# Tracing an antibody interface on a bacterial DNA-binding protein

The target is a DNA-binding protein from Pseudomonadota: MRHTATPGTANAVRLSTEEAAGLLKIKPQTLRAALCRDGHYCGLRPVKMPNRFLLWPGDAVERLAAGEALK

The starting antibody Fv, numbered sequentially along each chain, is: VH: EVQLVESGGGVVQPGRSLRLSCAASGFTFSRKMMHWVRQAPGRGLEWVAVILPIKNITHYVDSVKGRFTISRDNSKNTLYLQMNSLRAEDTAVYFCASSDITRYIRIDYWGQGTLVTVSS VL: DIQMTQSPSSLSASVGDRVTITCRASQSILKFLNWYQQKPGKAPNLLIFAASRLHSGVPSRFSGSGSGTEFTLTISSLQPEDFAAYYCLQRGDVHDTFGQGTRLEIK

Folding the sequences together gives this model.
Amino acid sequence: MRHTATPGTANAVRLSTEEAAGLLKIKPQTLRAALCRDGHYCGLRPVKMPNRFLLWPGDAVERLAAGEALK
Amino acid sequence: EVQLVESGGGVVQPGRSLRLSCAASGFTFSRKMMHWVRQAPGRGLEWVAVILPIKNITHYVDSVKGRFTISRDNSKNTLYLQMNSLRAEDTAVYFCASSDITRYIRIDYWGQGTLVTVSS
Amino acid sequence: DIQMTQSPSSLSASVGDRVTITCRASQSILKFLNWYQQKPGKAPNLLIFAASRLHSGVPSRFSGSGSGTEFTLTISSLQPEDFAAYYCLQRGDVHDTFGQGTRLEIK
């Protein structure tokens, strides 16, 4: 399931854990481990879906990958 | 206008070291994912290394791990590749390349390359 | 690491022909696949990204398709300037991997 354009822009696109990890050039397990340990990866937090899937905010992932501090 | 200009190539003996530089202009260097890609004479392309802006995350092709170090200096808009313990199989043209960091990651800007020859 | 198997390794064709080049990944890379063209003595040029999206300025005779493990580059009507080497690149893992390339030659 995918939620797009909720804020009305392409930046509202939600990413799977695999997609977010790919953009950050880390293993998906790195994201999962950081969530388990700290509740976030460098300030990046997923949105929990009712079906237990995690969706990552695409704009925040892009900003973090470009070196922007999210905290 | 985006420009990537590699330098530092040359002829070296096996076991020696060489440092490549890539001078960048025409874009915000500090926010780009940067790559080294090489091509042995008459052969295909081989990705060598990447460095990201976040935490300077780096990755290397297995054949160069422990010998090559990718780094960047954002104040000089320059990408580096330190190549130690060079081997004959490292002989190649080395390209500097950049990619934007969006969902549509693509390596879209390339330098012209600098030749590294490792021979006795 | 993800292995990329590109086929054919070389191909002879005539102007006006339709040509197809295939890349297969050893595991799913979703749509994280790019196609590049390289002419002798030059750096590669991006053709297709995200498996099927045409890069700015690339002629519409180029198209890409596929997802998961199998991907195809198609040139619908070959032009003289299309005789070059072609490479796929996966970026679905921390290591990027090129296919071994396809040399497209004039018949």
């Amino acid at each position: 399931m995918r939620h797009t354009a909720t804020p009305g822009t392409a930046n509202a696109v939600r990413l799977s854990t695999e997609e977010a990890a790919g953009l950050l050039k880390i293993k998906p397990q790195t994201l999962r481990a950081a969530l388990c340990r700290d509740g976030h990866y460098c300030g990046l937090r997923p949105v929990k879906m009712p079906n237990r899937f995690l969706l990552w905010p695409g704009d925040a992932v892009e900003r973090l990958a470009a070196g922007e501090a999210l905290k | 206008e985006v420009q990537l200009v590699e330098s530092g190539g040359g002829v070296v003996q096996p076991g020696r070291s060489l440092r490549l530089s890539c001078a960048a202009s025409g874009f915000t260097f500090s926010r780009k994912m940067m790559h080294w890609v090489r091509q042995a004479p008459g052969r295909g392309l081989e990705w060598v290394a990447v460095i990201l802006p976040i935490k300077n995350i780096t990755h290397y092709v297995d054949s160069v791990k422990g010998r090559f170090t990718i780094s960047r200096d954002n104040s000089k808009n320059t990408l580096y590749l330190q190549m130690n313990s060079l081997r004959a199989e490292d002989t190649a043209v080395y390209f500097c390349a950049s990619s934007d960091i969006t969902r549509y990651i693509r390596i879209d800007y390339w330098g012209q390359g600098t030749l590294v020859t490792v021979s006795s | 690491d993800i292995q990329m198997t590109q086929s054919p390794s070389s191909l002879s064709a005539s102007v006006g022909d339709r040509v197809t080049i295939t890349c297969r990944a050893s595991q799913s890379i979703l749509k994280f696949l790019n196609w590049y063209q390289q002419k002798p003595g030059k750096a590669p040029n991006l053709l297709i990204f995200a498996a099927s999206r045409l890069h700015s300025g690339v002629p519409s005779r180029f198209s890409g398709s596929g997802s998961g493990t199998e991907f195809t580059l198609t040139i619908s009507s070959l032009q003289p300037e299309d005789f070059a080497a072609y490479y796929c690149l996966q970026r679905g893992d921390v290591h990027d991997t090129f296919g071994q390339g396809t040399r497209l030659e004039i018949k």

Every complex here is modelled, and every binding outcome is a prediction rather than a measurement.

## Heavy CDR-H1 and CDR-H2

Bearing heavy R31W, the binder is predicted to bind far less strongly than the parent sequence, the best design so far. Heavy R31 in CDR-H1 rests against target A66, whereas the mutant yields no reliable binding arrangement. A rigid indole may fit poorly where a flexible arginine lies along the target helix.

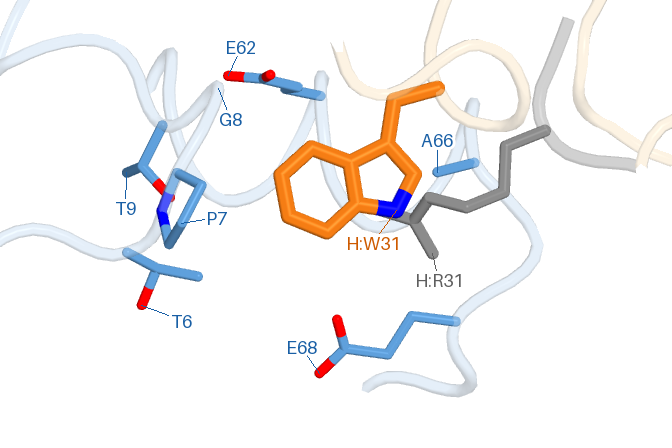
Heavy R31W is shown with the old side chain gray, the new one orange, and target residues including E62, A66 and E68 blue. Dashes in these pictures mark polar contacts in a single prediction; the text goes by what most predictions agree on, which may be fewer bonds.

The heavy M33L mutant is a worse predicted binder than the parent sequence. Heavy M33 lies against target K25, and with leucine the complex becomes uncertain. Both side chains are hydrophobic, so methionine's reach and unbranched shape may be what suits the lysine's hydrocarbon stem.

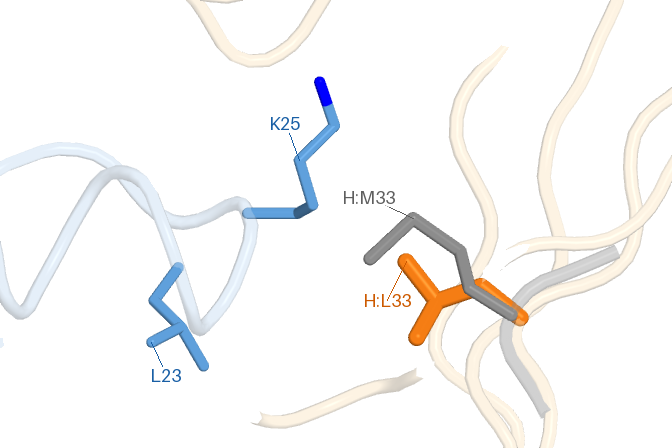
Heavy M33L is laid onto the parent's pose beside target L23 and K25.

With heavy I54R applied, modelled binding is greatly reduced. Heavy I54 in CDR-H2 meets target L64 and A65, while the mutant cannot be placed with confidence. This nonpolar patch probably offers little to compensate a charged group for losing its surrounding water.

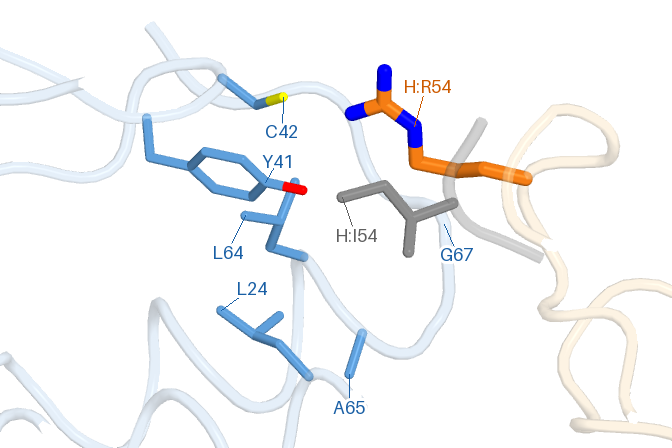
Heavy I54R appears among target L24, Y41, C42, L64 and A65.

Should the binder carry heavy I54W, its affinity is expected to hold about steady. Tryptophan keeps the contacts with target L64 and A65 and adds L24, Y41, C42 and G67. The site evidently accepts bulk, suggesting that arginine's difficulty is its charge. Touching more residues brings no clear gain, however, and isoleucine stays.

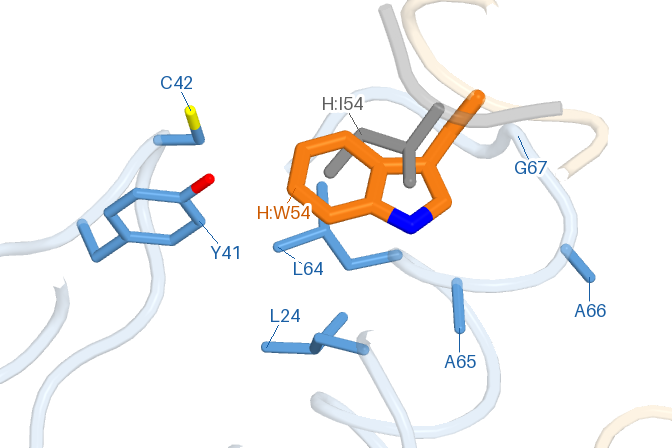
Heavy W54, from I54W, appears among target L24, Y41, C42, L64, A65 and G67.

## Along heavy CDR-H3

For heavy I107M, the call is that predicted binding is up, and this mutant becomes the parent sequence. Neither side chain makes a lasting contact with the target, so direct contacts do not explain the gain. An effect on the shape of CDR-H3 is one possibility.

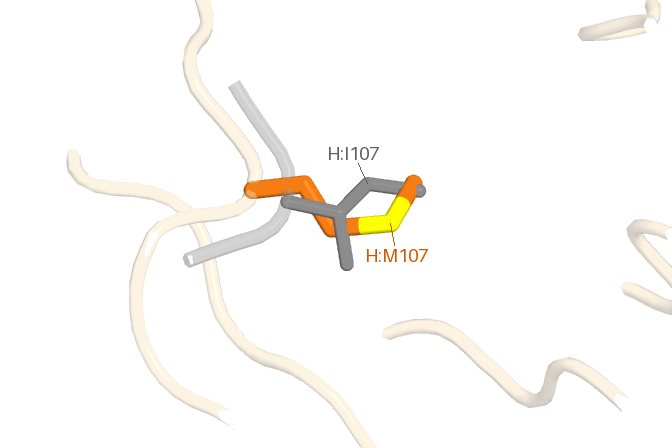
Heavy I107M is shown with no target residue near enough to draw.

With heavy T102V and Y104R introduced together, computed affinity falls steeply. In the parent, both residues graze target L23, and heavy T102 also grazes target E62; the mutant has no dependable placement. One mutation removes a hydroxyl and the other exchanges an aromatic ring for a charge, but their effects cannot be separated here.

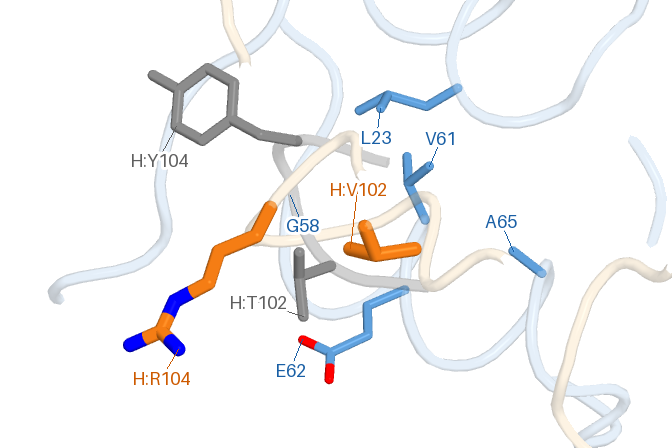
Heavy T102V and Y104R appear near target L23, V61, E62 and A65.

Bearing heavy Y104G alone, the binder is predicted to bind less strongly. Glycine gives up the faint contact with target L23. Elsewhere, heavy R31 loses a salt bridge to target E68, heavy I54 leaves target A65, and heavy R103 loses its backbone hydrogen bond to target E62. Light L30 and F32 gain contacts with target E18 and G22, respectively, apparently too little to compensate. The parent keeps its tyrosine.

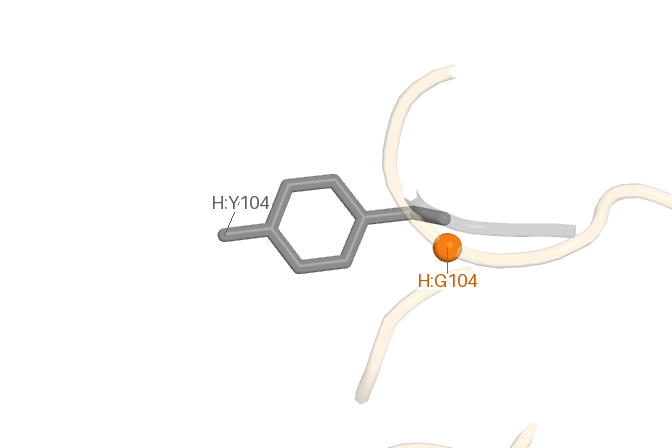
Heavy Y104G is shown with no target residue within drawing distance.

## Around target K25

The light R91N mutant is a far better predicted binder and becomes the parent sequence. Light R91 in CDR-L3 holds a positive charge close to that of target K25, whereas neutral asparagine only brushes target G22 and K25. Relief of repulsion is the likely benefit. Heavy I105 also gains contact with target K25, and light L30 with target E18 and E19, although the salt bridge between heavy R31 and target E68 is lost.

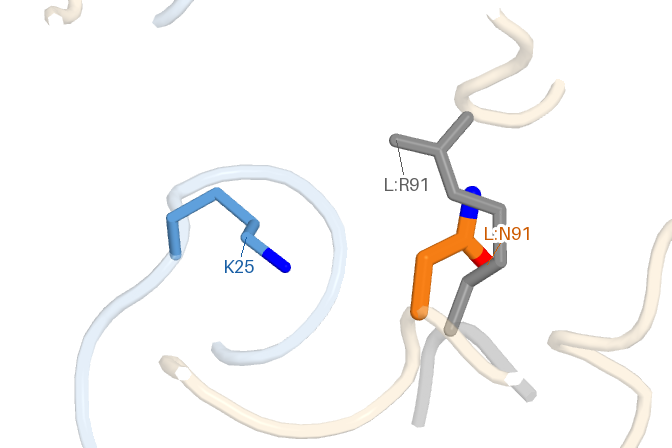
Light R91N is shown beside target K25.

With heavy M33A applied, predicted binding is reduced. Alanine loses methionine's contact with target K25, and light F32 also parts from target L23. Together with the leucine mutant, this suggests that the position needs a long, flexible side chain.

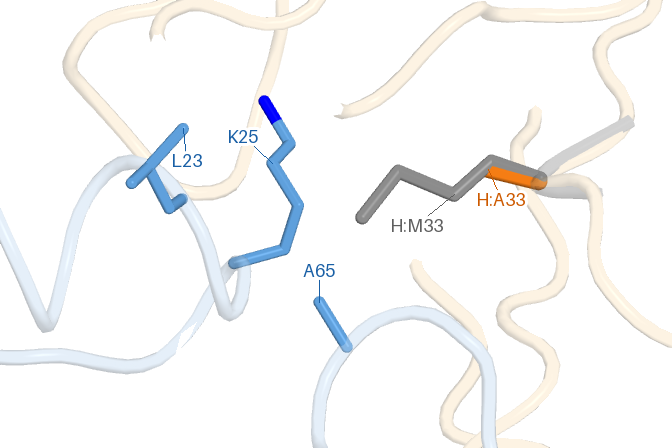
Heavy M33A appears with target L23, K25 and A65.

Should the binder carry heavy L52N and light F32D, its affinity is expected to fall sharply. Heavy L52 sits against target K25, and light F32 in CDR-L1 covers target E19, G22 and L23. The mutant gives no trustworthy complex. Both mutations replace nonpolar surface, and aspartate could repel target E19, but neither can be blamed individually.

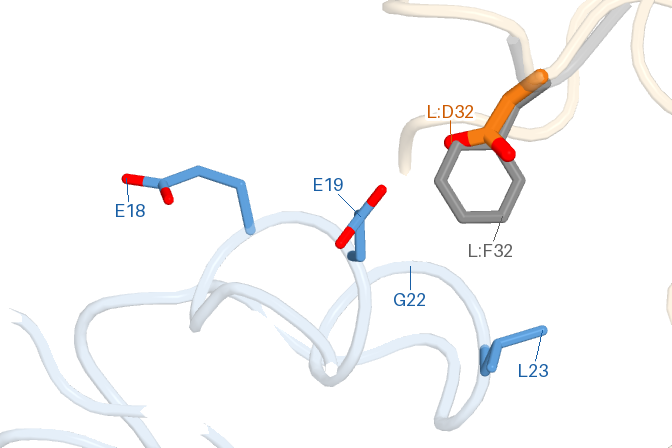
Light F32D is laid onto the parent's pose near target E18, E19, G22 and L23.

For heavy H59D, the prediction is that binding is down by a wide margin. This CDR-H2 histidine donates a hydrogen bond to, or accepts one from, the backbone of target K25, and the mutant's binding geometry is unresolved. Aspartate is shorter and normally cannot donate, so it probably fails to replace that link, even though its charge would seem to suit a lysine.

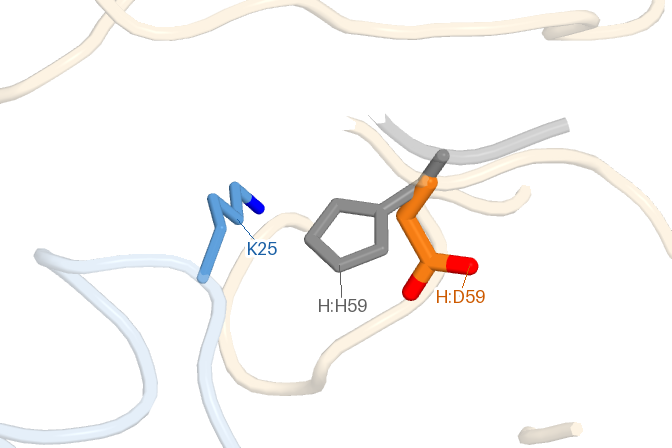
Heavy H59D is shown next to target K25.

## The target helices and the loop at K25

With heavy R31G and light G92L introduced, modelled affinity drops greatly. Heavy R31 leans on target A66 and light G92 skims target G22, but no convincing complex emerges for the mutant. Lost packing at the first position or crowding at the second could be responsible.

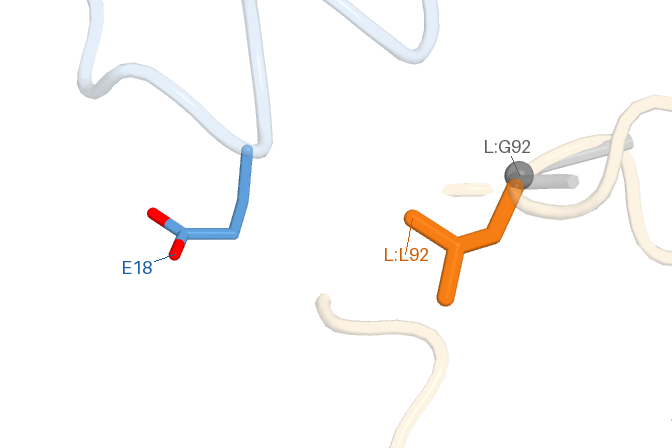
Light G92L is laid onto the parent's pose near target E18.

Bearing heavy T102E, the binder has about the same predicted strength, and the mutation is not kept. Threonine and glutamate both make only glancing contact with target E62. Like charges seem to cost little here, perhaps because the side chain can turn toward solvent.

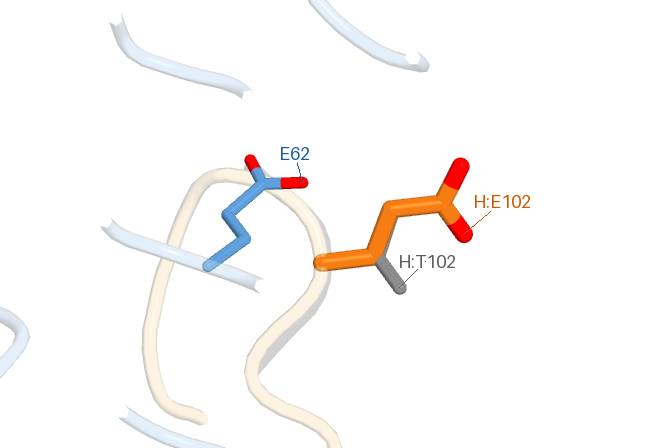
Heavy T102E is shown beside target E62.

The heavy L52Y mutant is a far worse predicted binder than the parent sequence. Leucine fits against target K25, while tyrosine leaves the binding mode in doubt. The space here seems too tight for an aromatic ring, unlike that at heavy position 54.

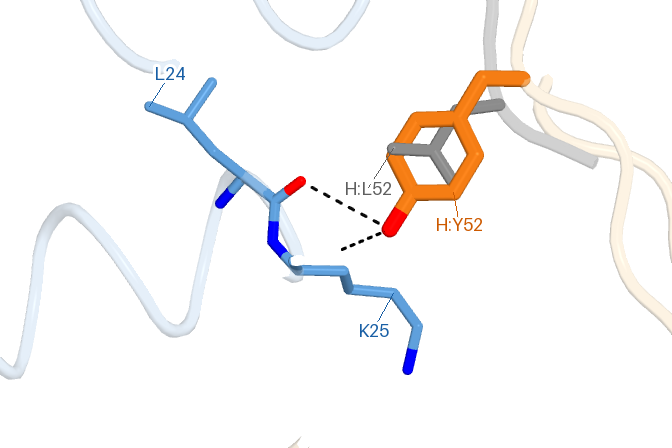
Heavy L52Y appears with target L24 and K25.

With heavy T102I and light N91Q applied, predicted binding is roughly maintained. Heavy I102 presses more fully on target E62, and light Q91 turns a slight touch into a backbone hydrogen bond with target K25. These contacts bring no net advantage, so neither mutation is kept. The apparent tolerance at heavy 102 hints that Y104R was the greater problem when paired with T102V.

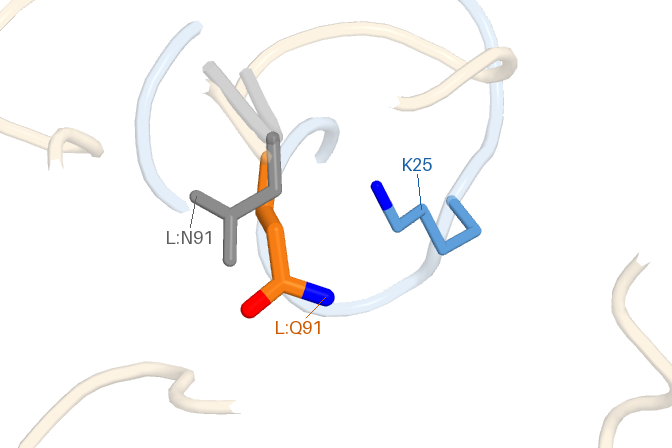
Light N91Q is shown beside target K25.

Should the binder carry heavy R103Q and light V94I, its computed affinity holds about steady, and the parent is unchanged. The hydrogen bond from heavy 103 to target E62 survives, as is plausible for a backbone interaction. Light I94 retains valine's contacts with target I26 and K27 and adds K25.

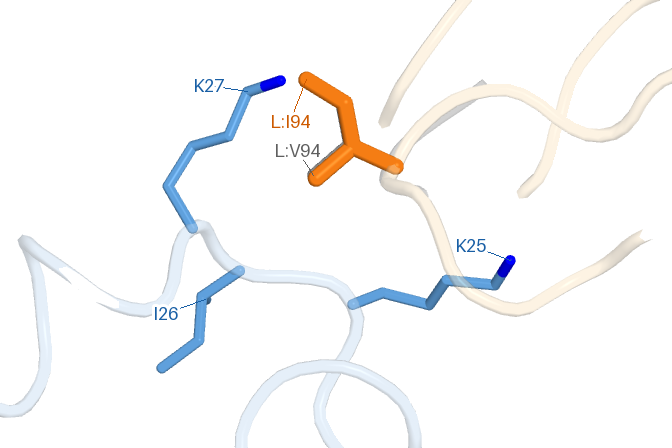
Light V94I appears with target K25, I26 and K27.

For heavy I57L with heavy Y104G, the call is that predicted binding is up, and both are carried forward. In CDR-H2, heavy 57 trades a faint contact with target Y41 for faint ones with L24, K25 and I26. Heavy G104 loses tyrosine's slight contacts with target E19 and L23, and heavy I105 leaves target K25. These changes do not readily explain the gain. Y104G alone lowered predicted binding, but that was before light R91N, so the credit cannot simply go to I57L.

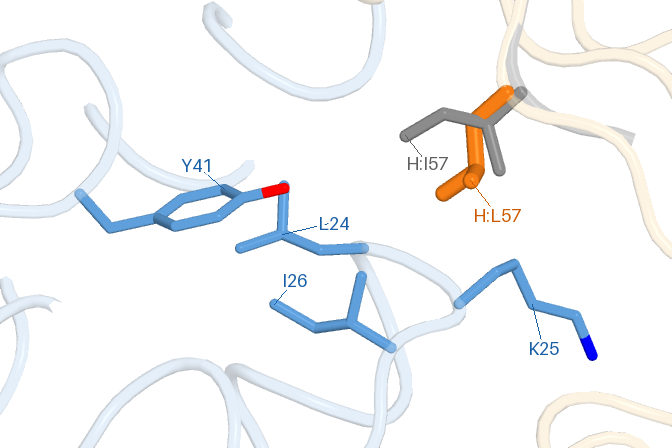
Heavy I57L appears with target L24, K25, I26 and Y41.

## The interface as a whole

The best design carries heavy I57L, Y104G and I107M with light R91N, and is predicted to bind far better than the start, in a confidently modelled complex. Its sequence is: VH: EVQLVESGGGVVQPGRSLRLSCAASGFTFSRKMMHWVRQAPGRGLEWVAVILPIKNLTHYVDSVKGRFTISRDNSKNTLYLQMNSLRAEDTAVYFCASSDITRGIRMDYWGQGTLVTVSS VL: DIQMTQSPSSLSASVGDRVTITCRASQSILKFLNWYQQKPGKAPNLLIFAASRLHSGVPSRFSGSGSGTEFTLTISSLQPEDFAAYYCLQNGDVHDTFGQGTRLEIK

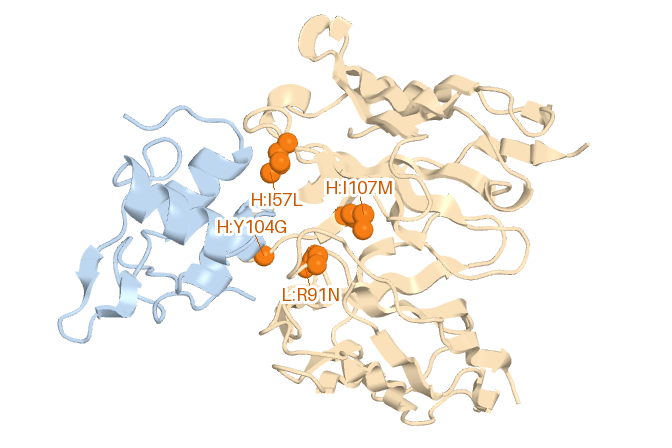
The whole final complex shows the target in pale blue, the binder in pale orange, and side chains that differ from the start as orange spheres.

The predictions favor a binder built around target K25. Heavy M33 and L52 supply closely fitted nonpolar packing, heavy H59 hydrogen-bonds to its backbone, and light D96 pairs with its charge. Light 91 does best with a neutral amide. Nearby, light D93 forms a salt bridge with target K27, a branched hydrophobic residue at light 94 covers target I26 and K27, and light L30 and F32 lie along the helix bearing target E19.

On the other target helix, the predictions favor heavy R31 against A66, a hydrophobic heavy 54 against L64, and a backbone hydrogen bond from heavy 103 to E62. They argue against positive charge at light 91 or heavy 54, shorter side chains at heavy 33, aspartate at heavy 59, and large aromatic rings at heavy 31 or 52.